The target was a putative bacterial acetyltransferase, possibly just one domain of it. Its site combined a helical stretch, a neighbouring glycine-rich loop and several charged side chains.

Target sequence: MIQYREAKSFCLSQLTDLFMSVGWGYGKNPEQLISALGNSDKVVSAWDDDRLIGLVNALSDGVRTVYFHYVLIHGEYQGRGIGKAMMNKIMEKYQHCRHMVLISNNAKIGFFTKCGFETSQGASSMEIRRRG

Starting minibinder, 90 residues: SSFDRALSRLDPDSPDILFDFVAALADFYGDPDDEDDPEVVEINQGLYRIYSRYSRRMEGASPEEVRRIRREQFDELAEAAREAYRRLRR

Modelled complex:
Amino acid sequence: MIQYREAKSFCLSQLTDLFMSVGWGYGKNPEQLISALGNSDKVVSAWDDDRLIGLVNALSDGVRTVYFHYVLIHGEYQGRGIGKAMMNKIMEKYQHCRHMVLISNNAKIGFFTKCGFETSQGASSMEIRRRG
Amino acid sequence: SSFDRALSRLDPDSPDILFDFVAALADFYGDPDDEDDPEVVEINQGLYRIYSRYSRRMEGASPEEVRRIRREQFDELAEAAREAYRRLRR
């Protein structure tokens, strides 16, 4: 039975299993990932018993805007509606915000459209990527 | 090579051995957080498949078997990491 939690702390082995199952590295410094999740405004996570199988974190000013940064489902658990369930739960917490924002790669646009997001018209995301 | 030396320093009994291999590769290619690079994603998923196959074998195994399986896991991860390193240099 899939359970959802809102704790913002995770052990390294749980994060490694989840992130690496979808091939996402999380840097040379795993403490930065742990801190980033702890510093998030809210986190929703999905669990199969003690196994972390899904995660979304939100960054927000608490008033007007929320940005969703990590949205991932364990590679062995995809196609079961877990991602939509997590997004519904965390979006419910931000119904007061004027603006919900994320950056999606092209492969995930369909998923986020089903969650109610649209691609922006008349605006583009701007970024500096530090590589290193 | 300096990559072979980096791998030789890894601890086969590390509780985070999967991450240790990913970090060793990242030292040579600079951006382990690039979720949009399909080659990096493929390499990381390959390492994960090796790690998880051996980890499943350790469940319920005796301490002697776990030590042997950890060594096999380490060796296969190291070979996959060397192949990834050669591939990324091209």

The binder engaged this site through helix 2, helix 3 and the acidic loop between them. All structures and binding effects here were computed rather than measured. Each candidate was made from the best design so far, the baseline, and compared with it.

## Candidate 1: p.Asp27Glu

Per the model, p.Asp27Glu probably left target recognition intact. On binder helix 2, Asp27 had formed a salt bridge with target Lys28, which the longer glutamate only grazed. That bridge seemed dispensable, and the baseline stayed.

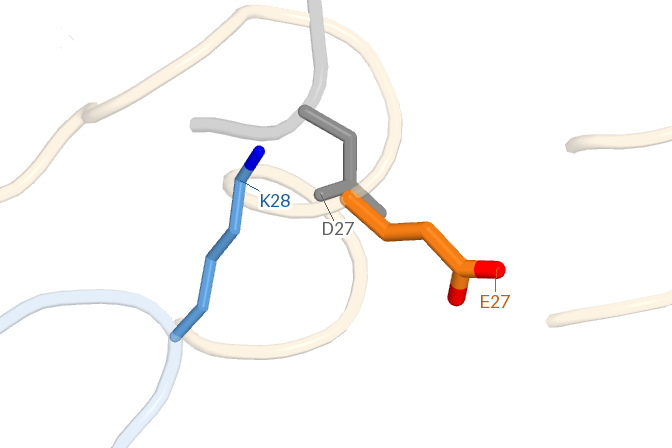
Close-up of p.Asp27Glu and target Lys28, with the old side chain gray, the new one orange and the target blue. Each close-up shows one of several predicted models, with close polar atoms joined by dashes; the text counts only contacts that most of the models share.

## Candidate 2: p.Phe19Ile + p.Asp27Glu + p.Gln45Lys

With p.Phe19Ile + p.Asp27Glu + p.Gln45Lys, predicted affinity rose. Binder Phe19 had rested against target Tyr26 and Pro30, whereas the smaller, branched isoleucine met target Leu12 and Thr16. Binder Glu27 kept the salt bridge to target Lys28, a residue that binder Ala26 no longer contacted. Binder Lys45 retained target Val22 but lost Gly23. No single mutation could be credited, and all three entered the baseline.

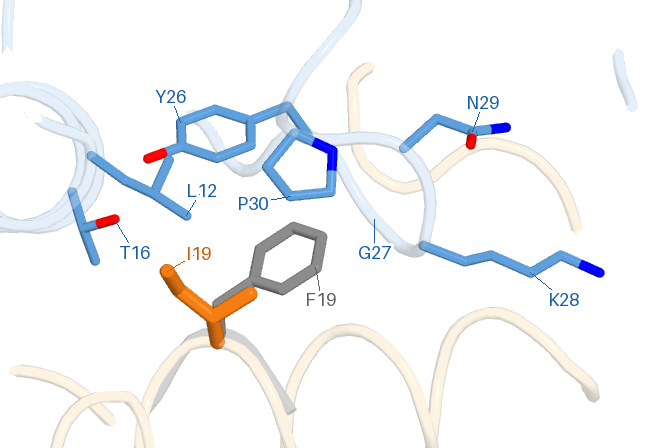
Mutation p.Phe19Ile with target Leu12, Thr16, Tyr26 and Pro30.

## Candidate 3: p.Asp34His

The affinity prediction for p.Asp34His was about level with the baseline, which was kept. Removing this binder loop charge broke a salt bridge to target Arg129. Binder Ala26 gained target Gly27 while binder Asp33 lost target Tyr26, so the bridge was perhaps minor or compensated.

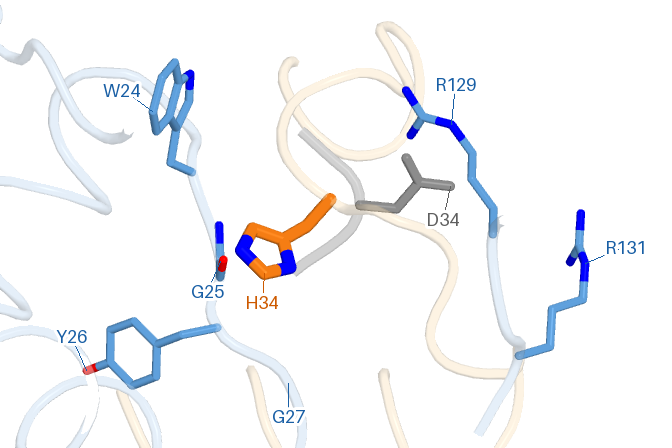
Mutation p.Asp34His with target Tyr26, Gly27 and Arg129.

## Candidate 4: p.Arg56Leu

Once p.Arg56Leu went in, the design roughly matched the baseline in predicted binding and was not adopted. On binder helix 3, Arg56 had only brushed target Glu76, and leucine made no lasting contact, so there was apparently little to lose.

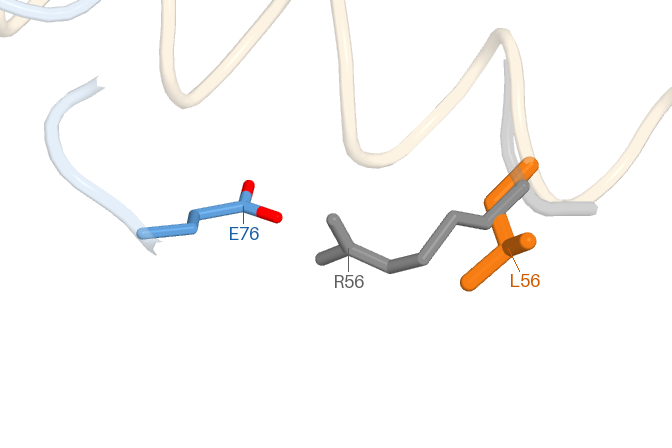
Mutation p.Arg56Leu with target Glu76.

## Candidate 5: p.Pro32Thr

According to the model, p.Pro32Thr probably enhanced recognition, and it joined the baseline. Binder Pro32 had leaned on target Gly27, while threonine only skimmed target Gly25 and Gly27. However, binder Ile19 gained target Tyr26, and binder Ala26 regained target Lys28. Removing a rigid loop proline may have let helix 2 settle better.

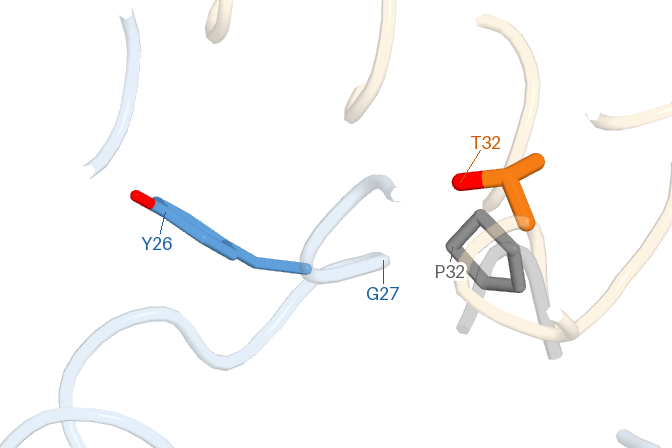
Mutation p.Pro32Thr with target Tyr26 and Gly27.

## Candidate 6: p.Leu47Phe

As a result of p.Leu47Phe, predicted affinity fell sharply, so the baseline stood. On binder helix 3, leucine had lightly touched target Met20, but phenylalanine found no stable partner. Salt bridges from binder Asp34 and Arg56 to target Arg129 and Glu76 disappeared, and binder Ile19 traded target Tyr26 for Pro30. Such scattered changes suggested that the bulky ring disturbed the overall fit.

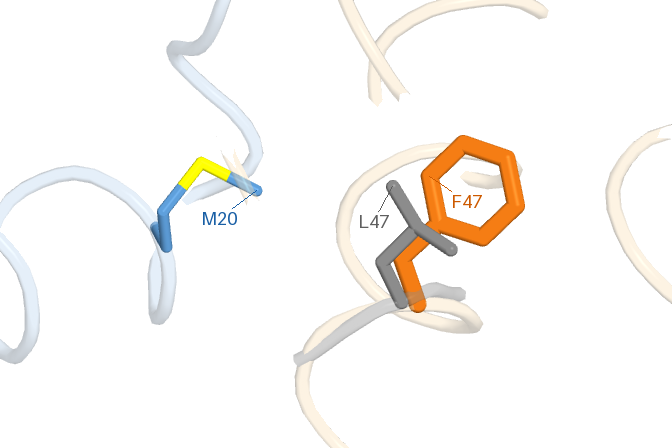
Mutation p.Leu47Phe with target Met20.

## Candidate 7: p.Val22Leu + p.Glu35His + p.Asn44Ser

For p.Val22Leu + p.Glu35His + p.Asn44Ser, the affinity forecast was a steep decline, and the set was dropped. Binder Val22 had contacted target Met20, and binder Glu35 target Trp24. Binder Asn44 had hydrogen-bonded to the target Gly23 backbone, which serine might be too short to reach. Without a reliable model of the new complex, the cause remained open.

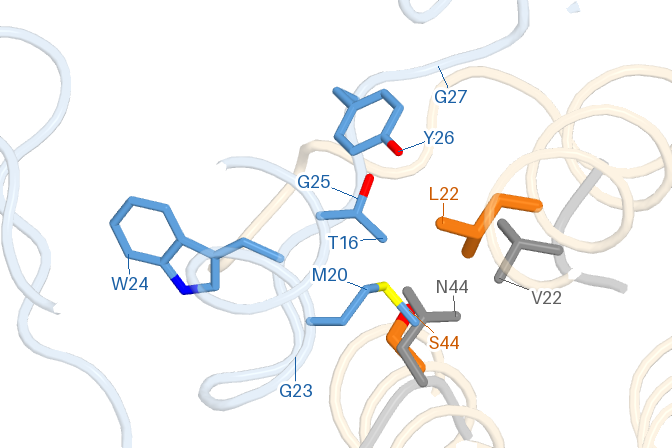
Mutations p.Asn44Ser + p.Val22Leu with target Met20, Gly23 and Trp24.

## Candidate 8: p.Ala23Met

With p.Ala23Met in place, the design outperformed the baseline in predicted binding and replaced it. On binder helix 2, alanine had scarcely reached target Gly27 and Lys28. Methionine lay against target Lys28 and Pro30, plausibly filling spare room with its flexible, nonpolar chain. Binder Leu47 also engaged target Met20, and binder Ile19 exchanged target Tyr26 for Ser13.

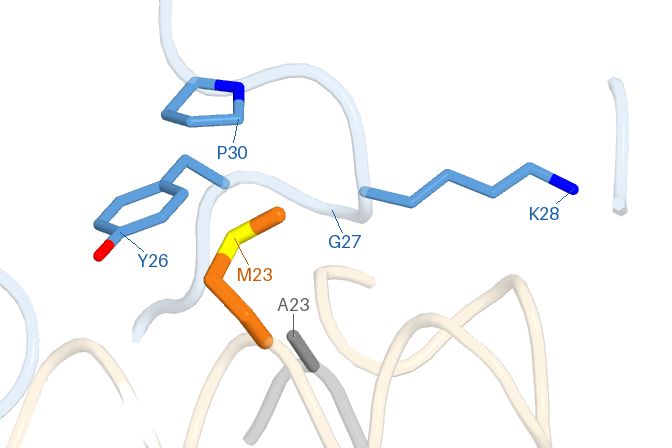
Mutation p.Ala23Met with target Gly27, Lys28 and Pro30.

## Candidate 9: p.Arg5Glu + p.Asp34Asn + p.Gln73Met

Per the model, p.Arg5Glu + p.Asp34Asn + p.Gln73Met probably impaired recognition, and the set was discarded. Binder positions 5 and 73, on helices 1 and 4, had no persistent target contact, and position 34 grazed target Arg129 before and after. The contacts did not explain the decline.

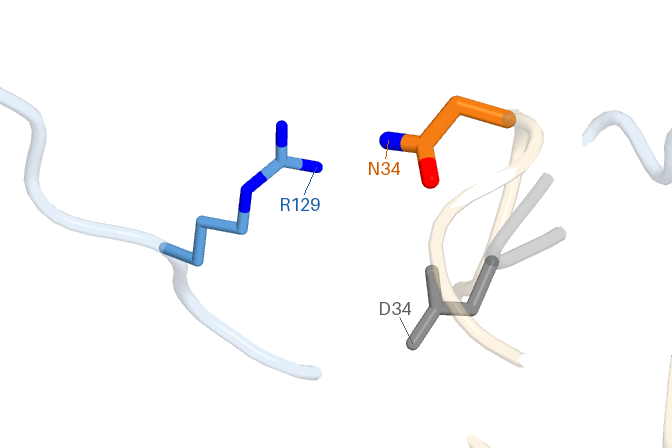
Mutation p.Asp34Asn with target Arg129, the old binder overlaid on the new pose.

## Candidate 10: p.Arg5Glu + p.Asp16Arg + p.Ala26Gly

Following p.Arg5Glu + p.Asp16Arg + p.Ala26Gly, computed affinity dropped, leaving the baseline unchanged. Binder position 5 still lacked a partner, and loop position 16 shifted a faint contact from target Ser13 to Leu12. Binder Ala26 had sat against target Gly27 and Lys28, but glycine only brushed the lysine. The missing methyl group was one possible cause.

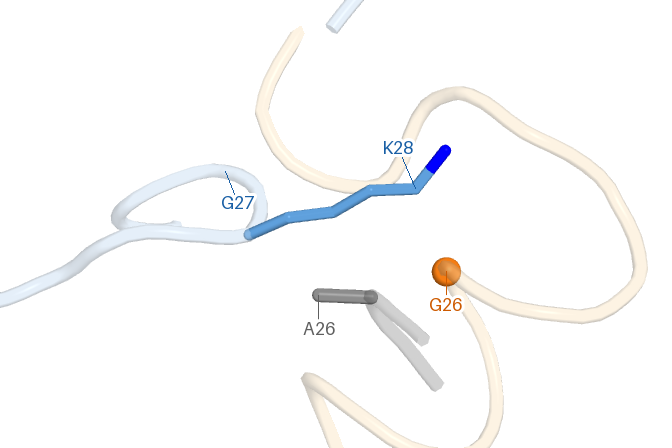
Mutation p.Ala26Gly with target Gly27 and Lys28.

## Candidate 11: p.Ala26Trp + p.Lys45Asn + p.Tyr51Asn

The prediction for p.Ala26Trp + p.Lys45Asn + p.Tyr51Asn was a large affinity loss with no dependable placement, so none was kept. Tryptophan may have crowded target Gly27 and Lys28, where alanine had fitted. However, binder Lys45 had contacted target Val22 and binder Tyr51 had skimmed target Asp17, so either could have mattered too.

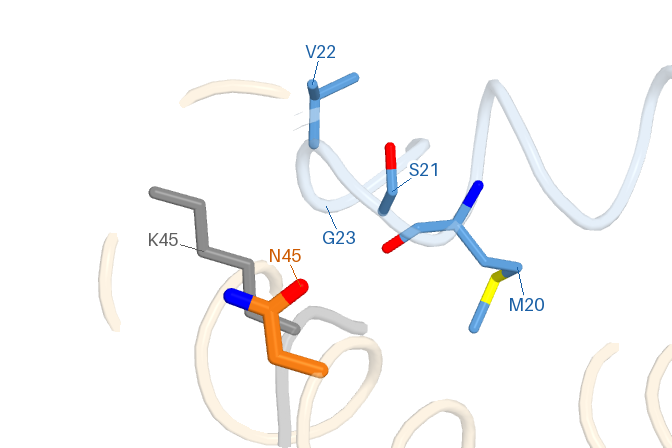
Mutation p.Lys45Asn with target Met20 through Gly23.

## Candidate 12: p.Ala26Gly + p.Glu35Pro + p.Lys45Gln

Carrying p.Ala26Gly + p.Glu35Pro + p.Lys45Gln, the design was expected to bind about as well as the baseline, which stayed. Glycine loosened contact with target Gly27 and Lys28, proline preserved the packing against target Trp24, and glutamine reached target Gly23 as well as Val22. Gains and losses may have cancelled.

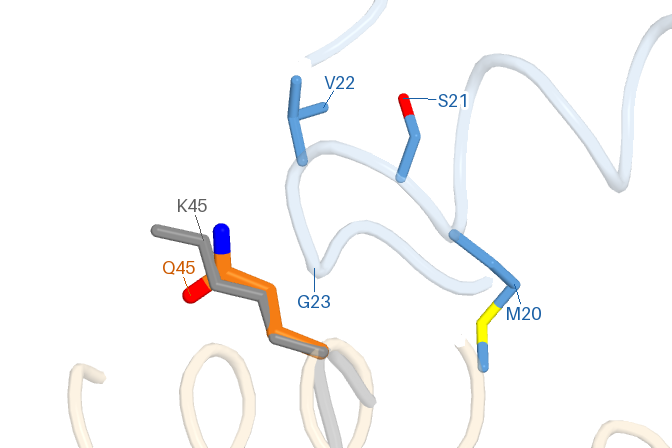
Mutation p.Lys45Gln with target Val22 and Gly23.

## Candidate 13: p.Leu18Asp + p.Ile19Phe + p.Tyr48Phe

In the model, p.Leu18Asp + p.Ile19Phe + p.Tyr48Phe probably impaired recognition severely. The set gave no trustworthy complex and was rejected. Aspartate put a charge where binder Leu18 had covered target Thr16 and Met20, and phenylalanine enlarged position 19 beside target Leu12. Binder Tyr48 lost its hydroxyl, having hydrogen-bonded to target Asp17, Arg51 and His74. These plausible costs could not be separated.

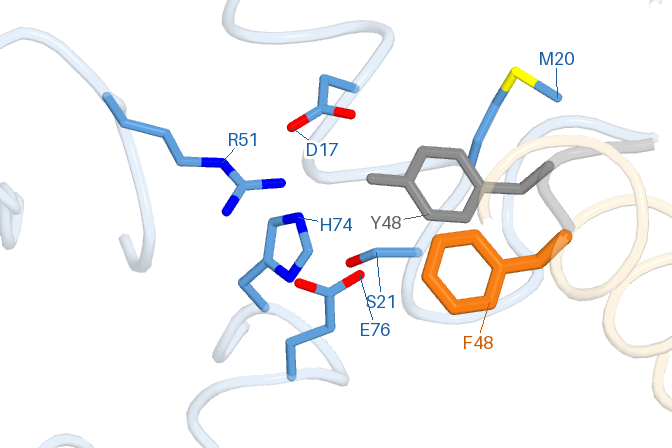
Mutation p.Tyr48Phe with target Asp17, Arg51 and His74.

## Candidate 14: p.Ala24Val + p.Asp34Asn + p.Arg86Ala

As a result of p.Ala24Val + p.Asp34Asn + p.Arg86Ala, predicted affinity increased, and all three were carried forward. Binder positions 24 and 86, on helices 2 and 4, made no sustained target contact, and position 34 still only grazed target Arg129. The contacts offered no explanation, and Asn34 had also appeared in the poorer candidate 9.

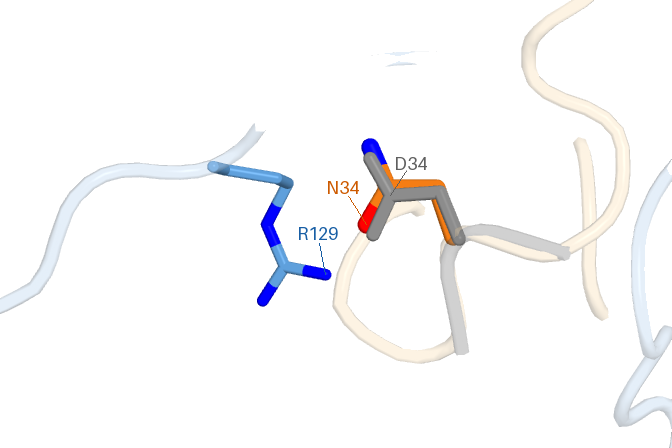
Mutation p.Asp34Asn with target Arg129.

## Candidate 15: p.Glu35Asp + p.Lys45Arg + p.Tyr48Glu

For p.Glu35Asp + p.Lys45Arg + p.Tyr48Glu, computed affinity lay far below the baseline, which remained, and no convincing pose emerged. The first two mutations conserved charge beside target Trp24 and Val22. The third replaced a ring lying on target Met20 and Ser21 with an acid near target Asp17, making lost packing and repulsion reasonable suspects.

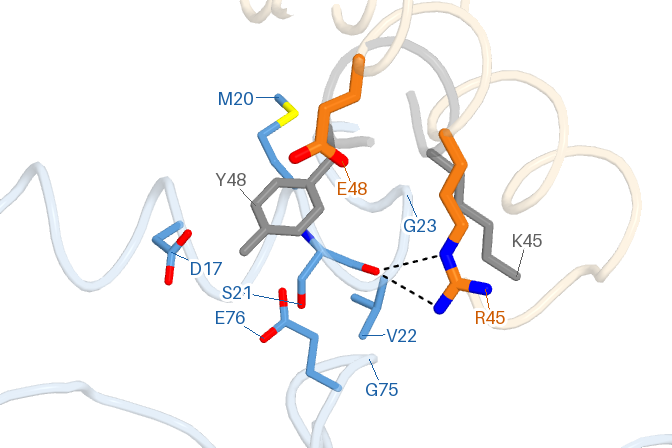
Mutations p.Tyr48Glu + p.Lys45Arg with target Asp17, Met20, Ser21 and Val22.

## Candidate 16: p.Met23Phe + p.Glu27Asp + p.Lys45Ile

When p.Met23Phe + p.Glu27Asp + p.Lys45Ile went in, the baseline remained by far the better predicted binder. Phenylalanine kept target Pro30 but lost Lys28, which binder Asp27 now faintly touched. Isoleucine added target Gly23 to Val22. A rigid ring may have suited this loop less than methionine, though that mutation was not isolated.

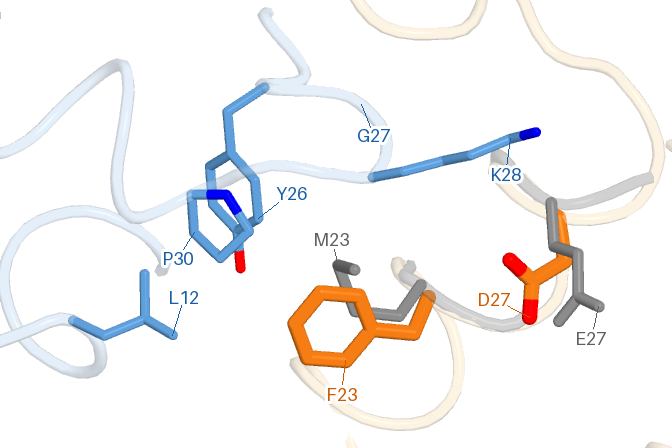
Mutations p.Met23Phe + p.Glu27Asp with target Lys28 and Pro30.

## Candidate 17: p.Ala26Gly

Per the model, p.Ala26Gly alone probably impaired recognition, so alanine stayed. Contact with target Gly27 and Lys28 faded, and binder Asp33 lost target Gly25 and Gly27, although binder Asp36 gained packing against target Arg129. Alanine likely offered both contact and helix stability, a loss that the accompanying mutations in candidate 12 may have offset.

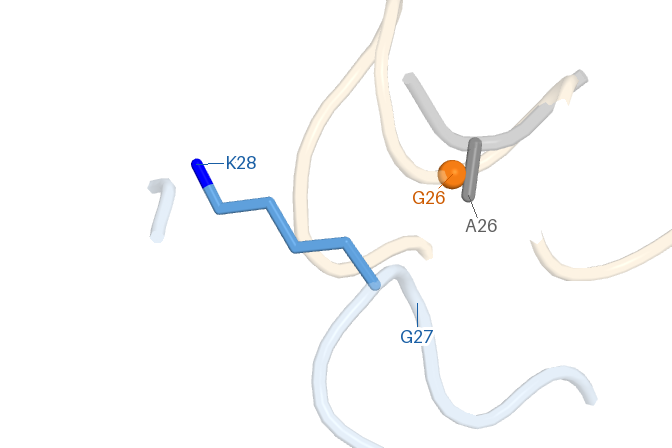
Mutation p.Ala26Gly with target Gly27 and Lys28.

## Candidate 18: p.Asp33Met + p.Glu35Thr + p.Lys45Glu

With p.Asp33Met + p.Glu35Thr + p.Lys45Glu, modelled affinity decreased, and the set was dropped. Binder position 33 traded packing along target Gly25, Tyr26 and Gly27 for a backbone-to-backbone hydrogen bond with Gly25. Binder position 35 left target Trp24 and merely brushed Arg129. These loop losses perhaps outweighed binder Glu45 reaching target Gly23 alongside Val22.

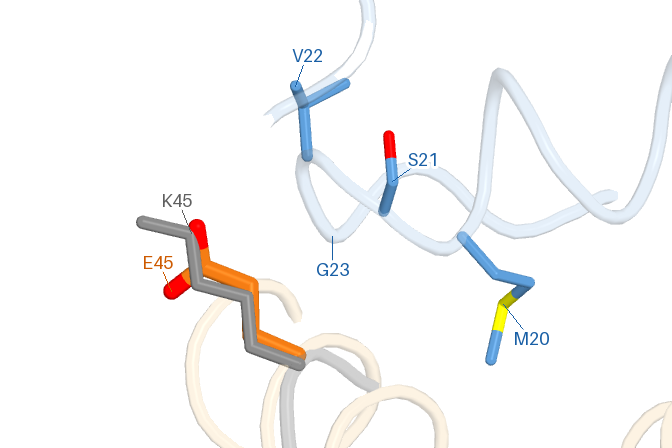
Mutation p.Lys45Glu with target Val22 and Gly23.

## Candidate 19: p.Leu18Glu + p.Lys45Tyr + p.Ser52Asn

The forecast for p.Leu18Glu + p.Lys45Tyr + p.Ser52Asn was a large fall in affinity with no reliable pose, and the baseline held. As in candidate 13, an acid replaced the leucine covering target Thr16 and Met20, where burying charge could be costly. Added bulk at binder positions 45 and 52, formerly against target Val22 and barely reaching target Glu76, might also have contributed.

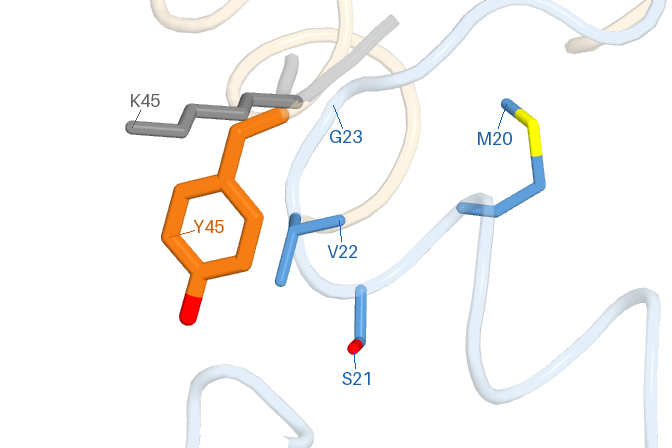
Mutation p.Lys45Tyr with target Met20 through Gly23.

## The best design and what the target favored

Candidate 14 was the overall best, with far better predicted binding than the start. It carried p.Phe19Ile + p.Ala23Met + p.Ala24Val + p.Asp27Glu + p.Pro32Thr + p.Asp34Asn + p.Gln45Lys + p.Arg86Ala.

Final sequence: SSFDRALSRLDPDSPDILIDFVMVLAEFYGDTDNEDDPEVVEINKGLYRIYSRYSRRMEGASPEEVRRIRREQFDELAEAAREAYARLRR

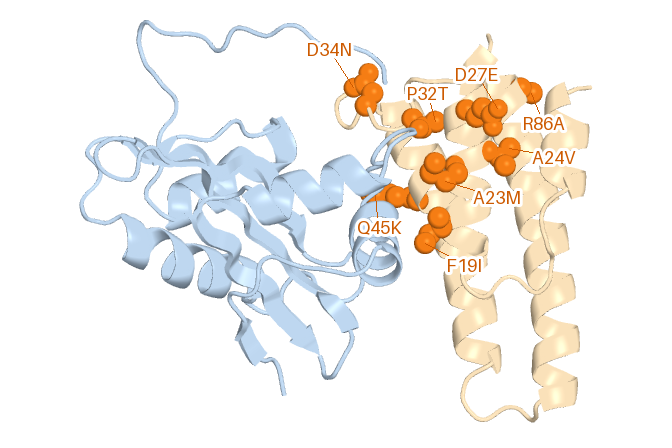
The final complex, with the target pale blue, the binder pale orange and side chains differing from the start as orange spheres.

The predictions favored nonpolar cover over target Leu12, Thr16 and Met20, supplied by binder Leu18, Ile19, Val22 and Leu47. Beside that patch, binder Asn44 hydrogen-bonded to the target Gly23 backbone, and binder Tyr48 to target Asp17, Arg51 and His74. Binder Asp33 and Glu35 lined the target's glycine-rich loop.

Single mutations gave the clearest preferences: flexible methionine at binder position 23, alanine over glycine at 26, threonine over proline at 32 and leucine over phenylalanine at 47. Salt bridges from binder positions 27 and 34 appeared expendable, as did Arg56. Less directly, combined mutations argued against acids at binder position 18, large rings at 23 or 26, and replacing Asn44 or Tyr48.